The target is a Knr4/Smi1-like domain-containing protein from Vibrio, possibly just one domain of it. Its binding site spans a helix, several strands and neighbouring loops, and the binder is a 76-residue helical minibinder. All structures and outcomes here are predictions from a structural model, plausible but untested by experiment.

Target sequence: MYDLFNSMIDSMVECTRKKKYTADEIASFEGRLGYELPETYREFLVKVGTFKHTDKEFGFVFELLNLESIEEWTESICKASGTLFPELLLVASTTSGEHFGFKATSKLLYVFDPECPVELWASEHLKEYGFKDWLAILLNTKFEEVW

Starting binder: QELGKHEMILQARLLEVRREFREILPDGDSDDLEAFIEGLAEEYGEEYQEVLDLYRRWRRQRQHRRRRRRRRRGRR

The predicted pose of the binder on its target:
């Protein structure tokens, strides 16, 4: 899967690579976070890294966020909503307002509705995926669908 | 079109505005929220105009993606 994903990103002008991580960088992030990231997400960060995809048709952007940005992004979203949701980790987002994240109590990736109040994200979401199942959607559709 | 720090600040502001809106009109829809943000932009100026532009982009891009998905499914 990762070799195919890397080949897809490298072949697409719509994709921009951002950062690949070492195991030590991820362990340092997990130490600050206070829990372990899902194994498949860690493997992806090491083997593929973060990236951005821009749809040619209407400028829609999907982005897998750098670890350095995730802490700020999650905190900012939770603070703005007046909600303390400390076990939420937002790892991807779009220019149409979708947010993608892990909850510390689950290995599933959740897709949150931009029209749903953040205080309800603890119990409500548009979709949930095993991380590799979600990667398969991106790979099979070449980012034409991001959930 | 890059997601950056300014985008994060605007998204956070939009979510704050939406929370306030829901206290006023709990059953309001997306059209009602957009009108609420329009009112804020008229009263307080450019900061809320940027929030309004962000929300309109969210709605526009979600609609385009839904139409594209329906066309692909309907072409079978």
């Amino acid at each position: 899967m990762y070799d195919l994903f890397n080949s897809m990103i490298d072949s697409m002008v719509e994709c921009t690579r951002k950062k690949k991580y070492t195991a030590d960088e991820i362990a340092s992030f997990e130490g600050r976070l206070g829990y372990e990231l899902p194994e498949t997400y860690r493997e992806f960060l090491v083997k593929v890294g973060t990236f951005k995809h821009t749809d040619k048709e209407f400028g829609f952007v999907f982005e897998l966020l750098n670890l350095e940005s995730i802490e700020e992004w999650t905190e900012s979203i939770c603070k703005a909503s007046g909600t303390l949701f400390p076990e939420l980790l937002l790892v991807a987002s779009t220019t149409s307002g979708e947010h993608f994240g892990f909850k510390a109590t689950s290995k599933l990736l959740y897709v949150f509705d931009p029209e749903c109040p953040v205080e309800l994200w603890a119990s409500e979401h548009l979709k949930e995926y095993g991380f590799k199942d979600w990667l398969a959607i991106l790979l099979n559709t070449k980012f034409e669908e991001v959930w | 079109q890059e997601l950056g720090k300014h985008e994060m600040i605007l998204q956070a502001r939009l979510l704050e505005v939406r929370r306030e809106f829901r206290e006023i009109l709990p059953d309001g829809d997306s059209d009602d929220l957009e009108a609420f943000i329009e009112g804020l932009a008229e009263e307080y100026g450019e900061e809320y105009q940027e929030v309004l532009d962000l929300y309109r982009r969210w709605r526009r891009q979600r609609q385009h993606r839904r139409r594209r998905r329906r066309r692909r499914r309907g072409r079978r």

The starting design is the first lead, and only a mutant that improves on the current lead replaces it.

## Mutant 1

Glu7, in the binder's first helix, grazes the target's Trp73. Should serine in place of Glu7 leave binding intact, or change it?

Prediction: Change it, for the worse. Serine makes no lasting contact, and binder Lys5 loses its salt bridge to target Glu72. Serine's low helix propensity may unsettle this segment.

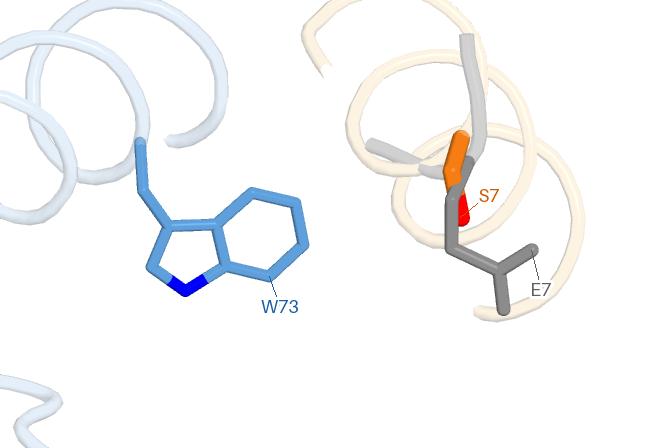
Serine in place of Glu7 near target Trp73, with the old side chain gray, the new one orange and the target blue. Only one of the repeated predictions is pictured each time, with dashes for its possible hydrogen bonds; a bond that most other predictions lack is treated as absent in the text.

## Mutant 2

Glu2, in the binder's opening loop, forms a salt bridge with target Lys52. Would phenylalanine in its place tighten or loosen the grip?

Prediction: Neither, likely. The ring lies against target Val61, Glu63, Thr94 and Thr95, perhaps offsetting the lost charge pair.

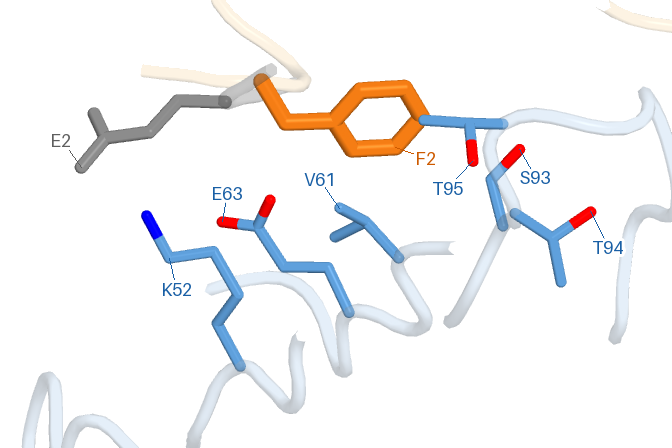
Phenylalanine in place of Glu2, with target Lys52, Val61, Glu63 and Thr95.

## Mutant 3

Arg22, in the first helix, brushes target Glu115. With histidine in place of Arg22, is the binder stronger or weaker?

Prediction: Neither; comparable to before. Histidine meets target Pro117, apparently trading one minor contact for another.

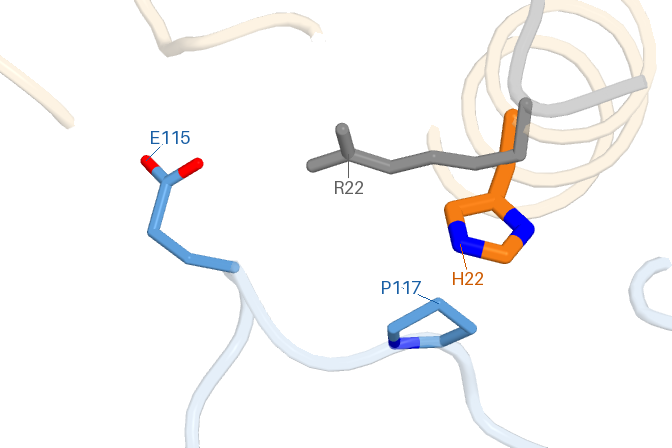
Histidine in place of Arg22, with target Glu115 and Pro117.

## Mutant 4

Binder Gln11 touches target Trp73 and hydrogen-bonds to His99. Arg57 and Gln61, in the binder's third helix, both hydrogen-bond to target Thr95. True or false: isoleucine in place of Gln11, leucine in place of Arg57 and lysine in place of Gln61 together boost affinity.

Prediction: False; expected affinity falls sharply. The model cannot place the binder reliably. Lost hydrogen bonds may be responsible, but no single substitution can be blamed.

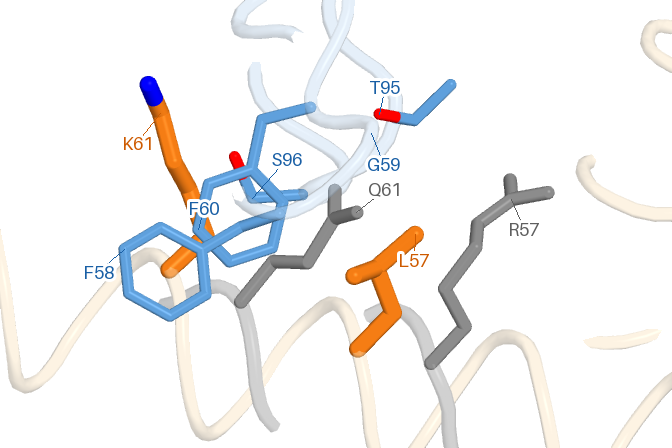
Lysine in place of Gln61 and leucine in place of Arg57, with target Phe60 and Thr95.

## Mutant 5

Besides bonding to target Thr95, binder Gln61 rests against Phe60. Is glycine in place of Gln61 worth making?

Prediction: Probably not; binding is predicted to drop steeply. The binder's placement is uncertain. Glycine removes the side chain and favours helices poorly, and either could matter.

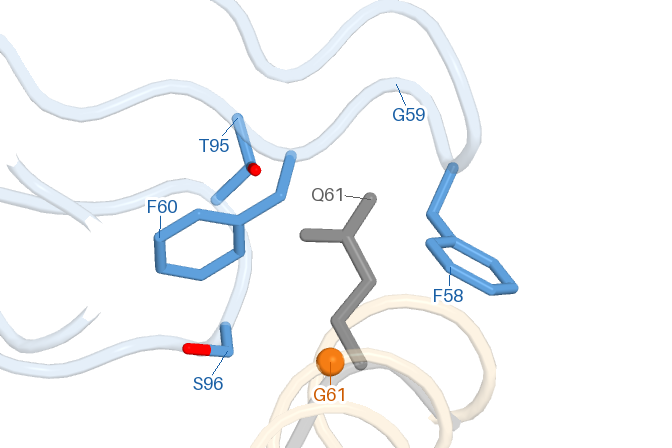
Glycine in place of Gln61, with target Phe60 and Thr95.

## Mutant 6

Binder Arg57 leans on target Thr95 and hydrogen-bonds to its backbone. Should leucine in place of Arg57, on its own, leave binding intact or change it?

Prediction: Change it, for the worse. Leucine only skims Thr95 and has no side-chain donor for the backbone carbonyl, a likely cause.

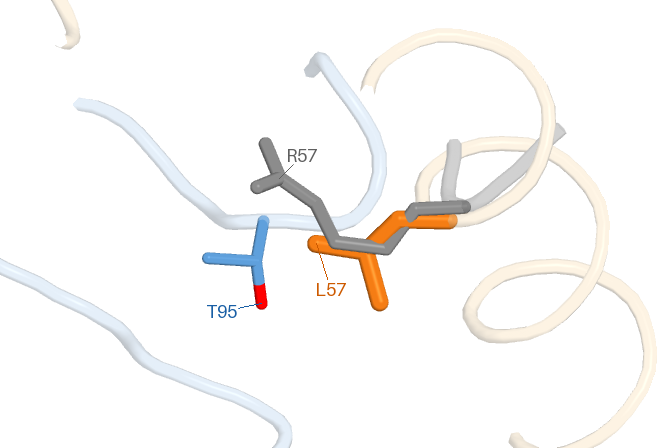
Leucine in place of Arg57, with target Thr95.

## Mutant 7

Would tyrosine in place of binder Arg57, beside that same target Thr95, tighten or loosen the grip?

Prediction: Loosen it, and the binding arrangement becomes doubtful. Tyrosine can donate a hydrogen bond, but its rigid ring probably cannot mimic arginine's flexible reach.

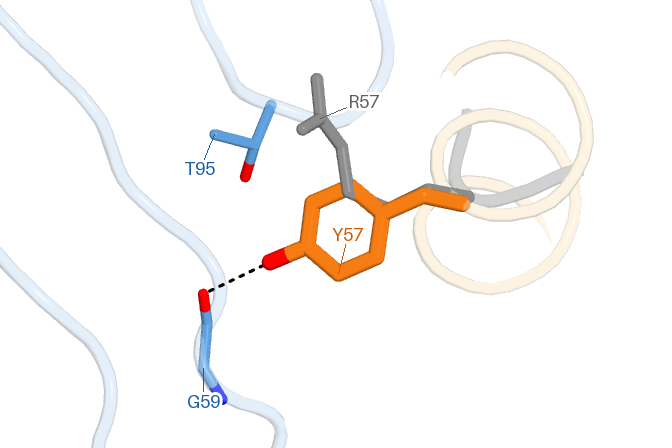
Tyrosine in place of Arg57, with target Gly59 and Thr95.

## Mutant 8

His64, in the third helix, sits against target Phe58. Does glutamine in place of His64 make a stronger or weaker binder?

Prediction: Stronger, and this mutant becomes the current lead. Glutamine touches the same ring, so the contacts leave the gain unexplained.

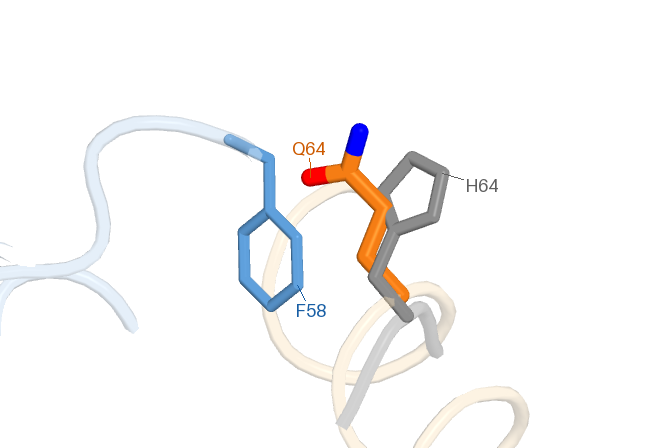
Glutamine in place of His64, with target Phe58.

## Mutant 9

Ala12, in the first helix, touches target Ser76. True or false: threonine in place of Ala12 boosts affinity.

Prediction: False; modelled affinity stays level. Threonine contacts target Ala80 instead, and polar contacts gained along the binder's third helix bring no evident benefit.

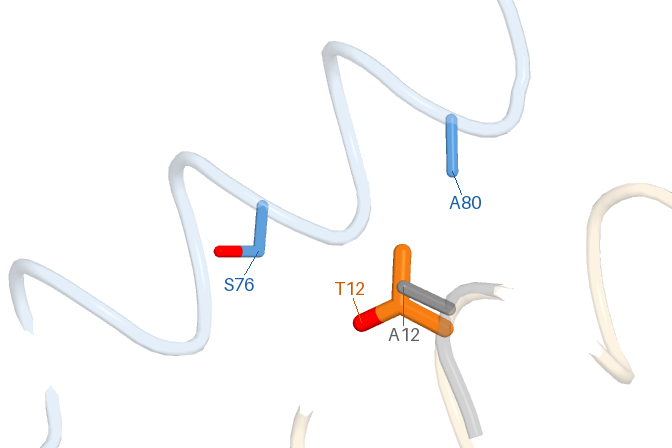
Threonine in place of Ala12, with target Ser76 and Ala80.

## Mutant 10

Leu15, in the first helix, nestles against target Ile77 and Val118. Is isoleucine in place of Leu15 worth making?

Prediction: Probably, yes. A gain in binding is predicted, and the current lead now carries Ile15 and Gln64. Isoleucine keeps both partners and adds target Ala80 and Ser81, suggesting that branching near the backbone fits this largely nonpolar patch better.

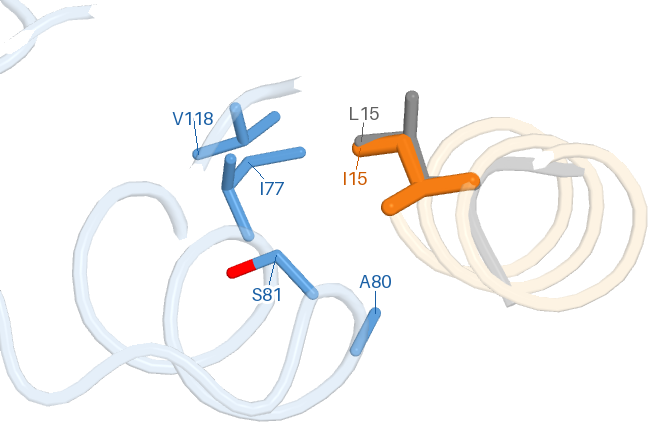
Isoleucine in place of Leu15, with target Ile77, Ala80, Ser81 and Val118.

## Mutant 11

Arg18, in the first helix, hydrogen-bonds to the backbone of target Pro114 and lies along Glu115, forming a salt bridge. Should alanine in place of Arg18 leave binding intact, or change it?

Prediction: Change it, for the worse. Alanine loses touch with the target, and binder Ile15 and Glu16 slip off target Ala80. The helix may need a larger side chain here to prop it against the loop.

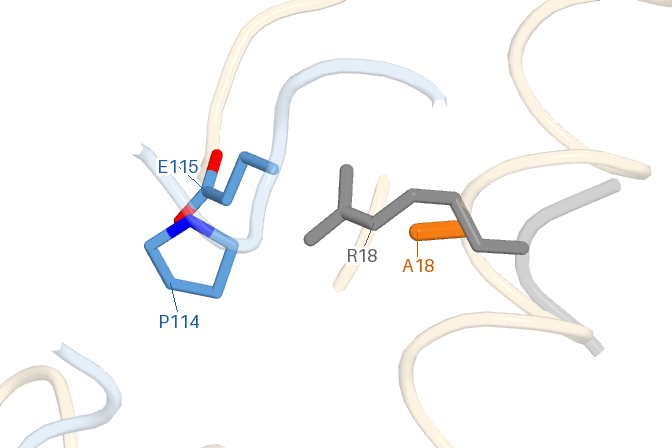
Alanine in place of Arg18, with target Pro114 and Glu115.

## Mutant 12

Binder Glu16 touches target Ala80, Arg18 holds target Pro114 and Glu115, and Gln64 meets target Phe58. Would isoleucine in place of both Glu16 and Arg18, with histidine in place of Gln64, tighten or loosen the grip?

Prediction: Tighten it, so all three substitutions enter the current lead. Ile16 rests on Ala80, Ile18 on Glu115 and the restored His64 on Phe58, while binder Gln11 gains a hydrogen bond to the backbone of target Thr94. Better nonpolar packing may help, though no substitution is isolated. Position 18 apparently can do without a charge.

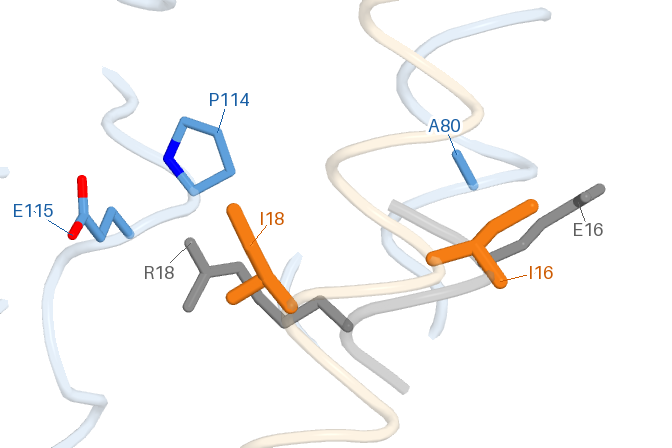
Isoleucine in place of Arg18 and Glu16, with target Ala80, Pro114 and Glu115.

## Mutant 13

Arg73, near the end of the third helix, has no lasting target partner. With histidine in place of Arg73, is the binder stronger or weaker?

Prediction: Neither; much as before. Histidine hydrogen-bonds to target Glu145, but such a peripheral bond probably competes with water and adds little.

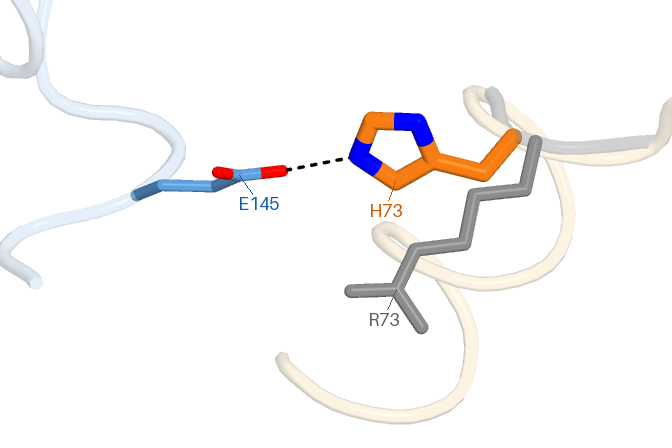
Histidine in place of Arg73, with target Glu145.

## Mutant 14

Binder Met8 lies against target Glu72, Trp73 and Ser76, Gln11 bonds to target Thr94 and His99, and Trp58 covers target Ser96, Gly97 and Pro114. True or false: phenylalanine in place of Met8, leucine in place of Gln11 and valine in place of Trp58 together boost affinity.

Prediction: False; computed affinity goes far down. Phe8 touches target Leu65 and Trp73, Leu11 meets Trp73 and His99 without hydrogen bonding, and Val58 retains only Ser96. Losing the broad ring and the polar bonds could both contribute.

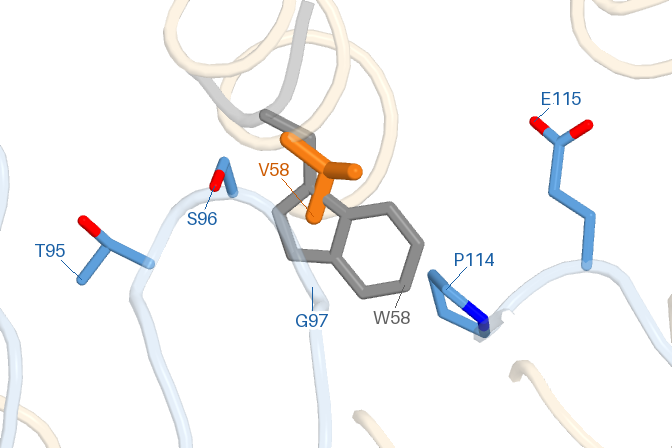
Valine in place of Trp58, with target Ser96, Gly97 and Pro114.

## Mutant 15

Binder Leu3 tucks among target Val61, Glu63, Trp73 and Ser93 to Thr95. Gln11 bonds to target Thr94 and His99, and Arg57 to target Thr95. Are glutamine in place of Leu3, arginine in place of Gln11 and asparagine in place of Arg57 worth making together?

Prediction: Probably not; binding is predicted to fall. The binder shifts, Gln3 disengages and Asn57 hardly reaches Thr95, although Arg11 touches Trp73 and still bonds to His99. Losing the leucine anchor is one plausible contributor.

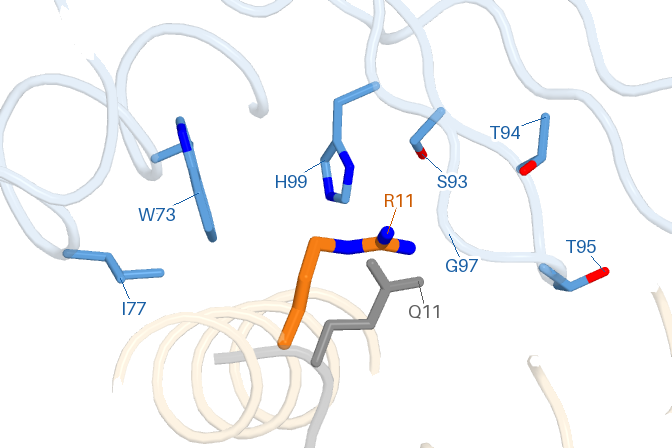
Arginine in place of Gln11, with target Trp73, Thr94 and His99.

## Mutant 16

Binder Arg19 hydrogen-bonds to the backbone of target Ala80 and touches Ser81 and Leu84. Tyr55 bonds to target Glu115, and Arg72 pairs with target Glu144 and Glu145. Should glutamate in place of Arg19, phenylalanine in place of Tyr55 and proline in place of Arg72 leave binding intact, or change it?

Prediction: Change it, greatly for the worse. Glu19 keeps only Ser81, Phe55 touches Glu115 without a hydroxyl to bond with, and Pro72 makes no lasting contact. Each removes a polar link, and proline may also break the helix; their shares are unknown.

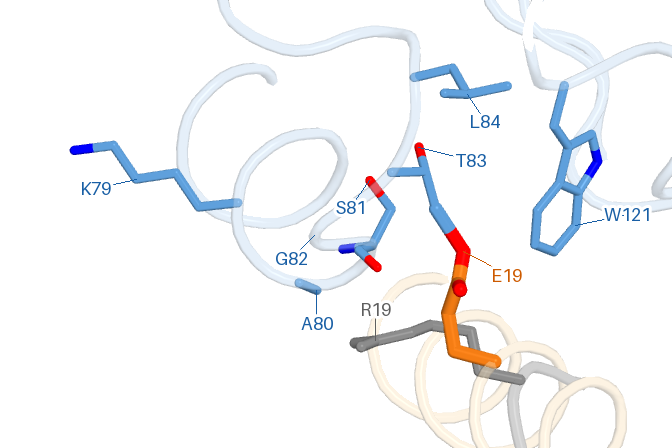
Glutamate in place of Arg19, with target Ala80, Ser81 and Leu84.

## Mutant 17

His6, in the first helix, has no regular contact with the target. Would arginine in its place tighten or loosen the grip?

Prediction: Neither, likely. Arginine also finds no partner, presumably because this position faces solvent.

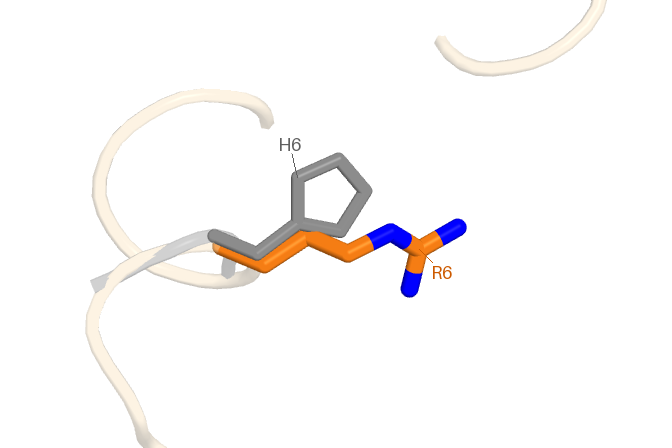
Arginine in place of His6, with no target residue near enough to draw.

## Mutant 18

Binder Met8 touches target Glu72, Trp73 and Ser76. Ile15 fits against target Ile77, Ala80, Ser81 and Pro114, and Ile16 against Ala80. Do phenylalanine in place of Met8, methionine in place of Ile15 and valine in place of Ile16 make a stronger or weaker binder?

Prediction: Much weaker. Val16 keeps Ala80, but Phe8 swaps Ser76 for Ser69, and Met15 turns toward target His99, Val118 and Trp121. Binder Leu3 also loses contacts, suggesting that the substitutions together disturb how the first helix sits.

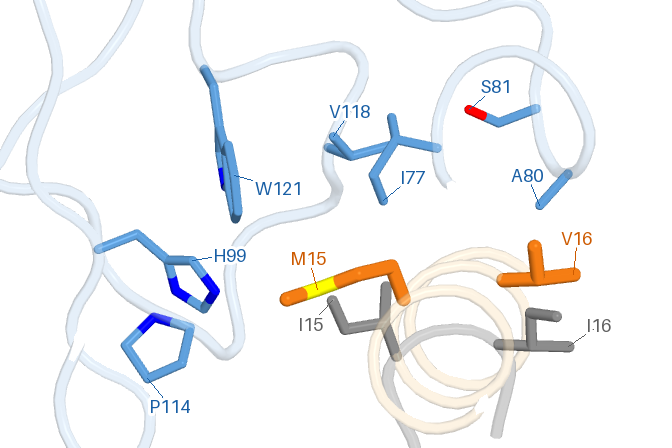
Methionine in place of Ile15 and valine in place of Ile16, with target Ile77, Ala80, Val118 and Trp121.

## What the target favours

The best design is mutant 12, predicted to bind far better than the start, with a confidently modelled interface. It differs from the start only by isoleucine at positions 15, 16 and 18.

Final binder: QELGKHEMILQARLIIVIREFREILPDGDSDDLEAFIEGLAEEYGEEYQEVLDLYRRWRRQRQHRRRRRRRRRGRR

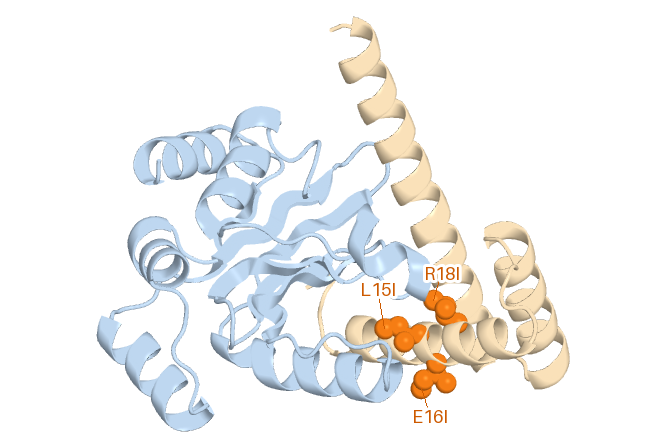
The final complex, with the target pale blue, the binder pale orange and the changed side chains as orange spheres.

The predictions favour branched nonpolar side chains where the binder's first helix meets target Ile77, Ala80 and the Pro114 loop. Isoleucine at 15 has direct support, while isoleucines at 16 and 18 succeed only as part of a combination. In the third helix, they favour Arg57 and Gln61, whose flexible polar side chains hydrogen-bond to target Thr95.

Evidence from combined substitutions also supports keeping binder Leu3, Met8 and Trp58 for packing, and Gln11, Arg19 and Tyr55 for hydrogen bonds. Binder Arg62, Arg65, Arg68 and Arg72 complement the target's acidic residues, though none is tested alone.

The predictions disfavour serine at 7, alanine at 18, leucine or tyrosine at 57 and glycine at 61. Phenylalanine at 8 and proline at 72 are suspect, appearing only in much poorer combinations. The substitutions tried at 2, 6, 12, 22 and 73 make little predicted difference, even when they add contacts.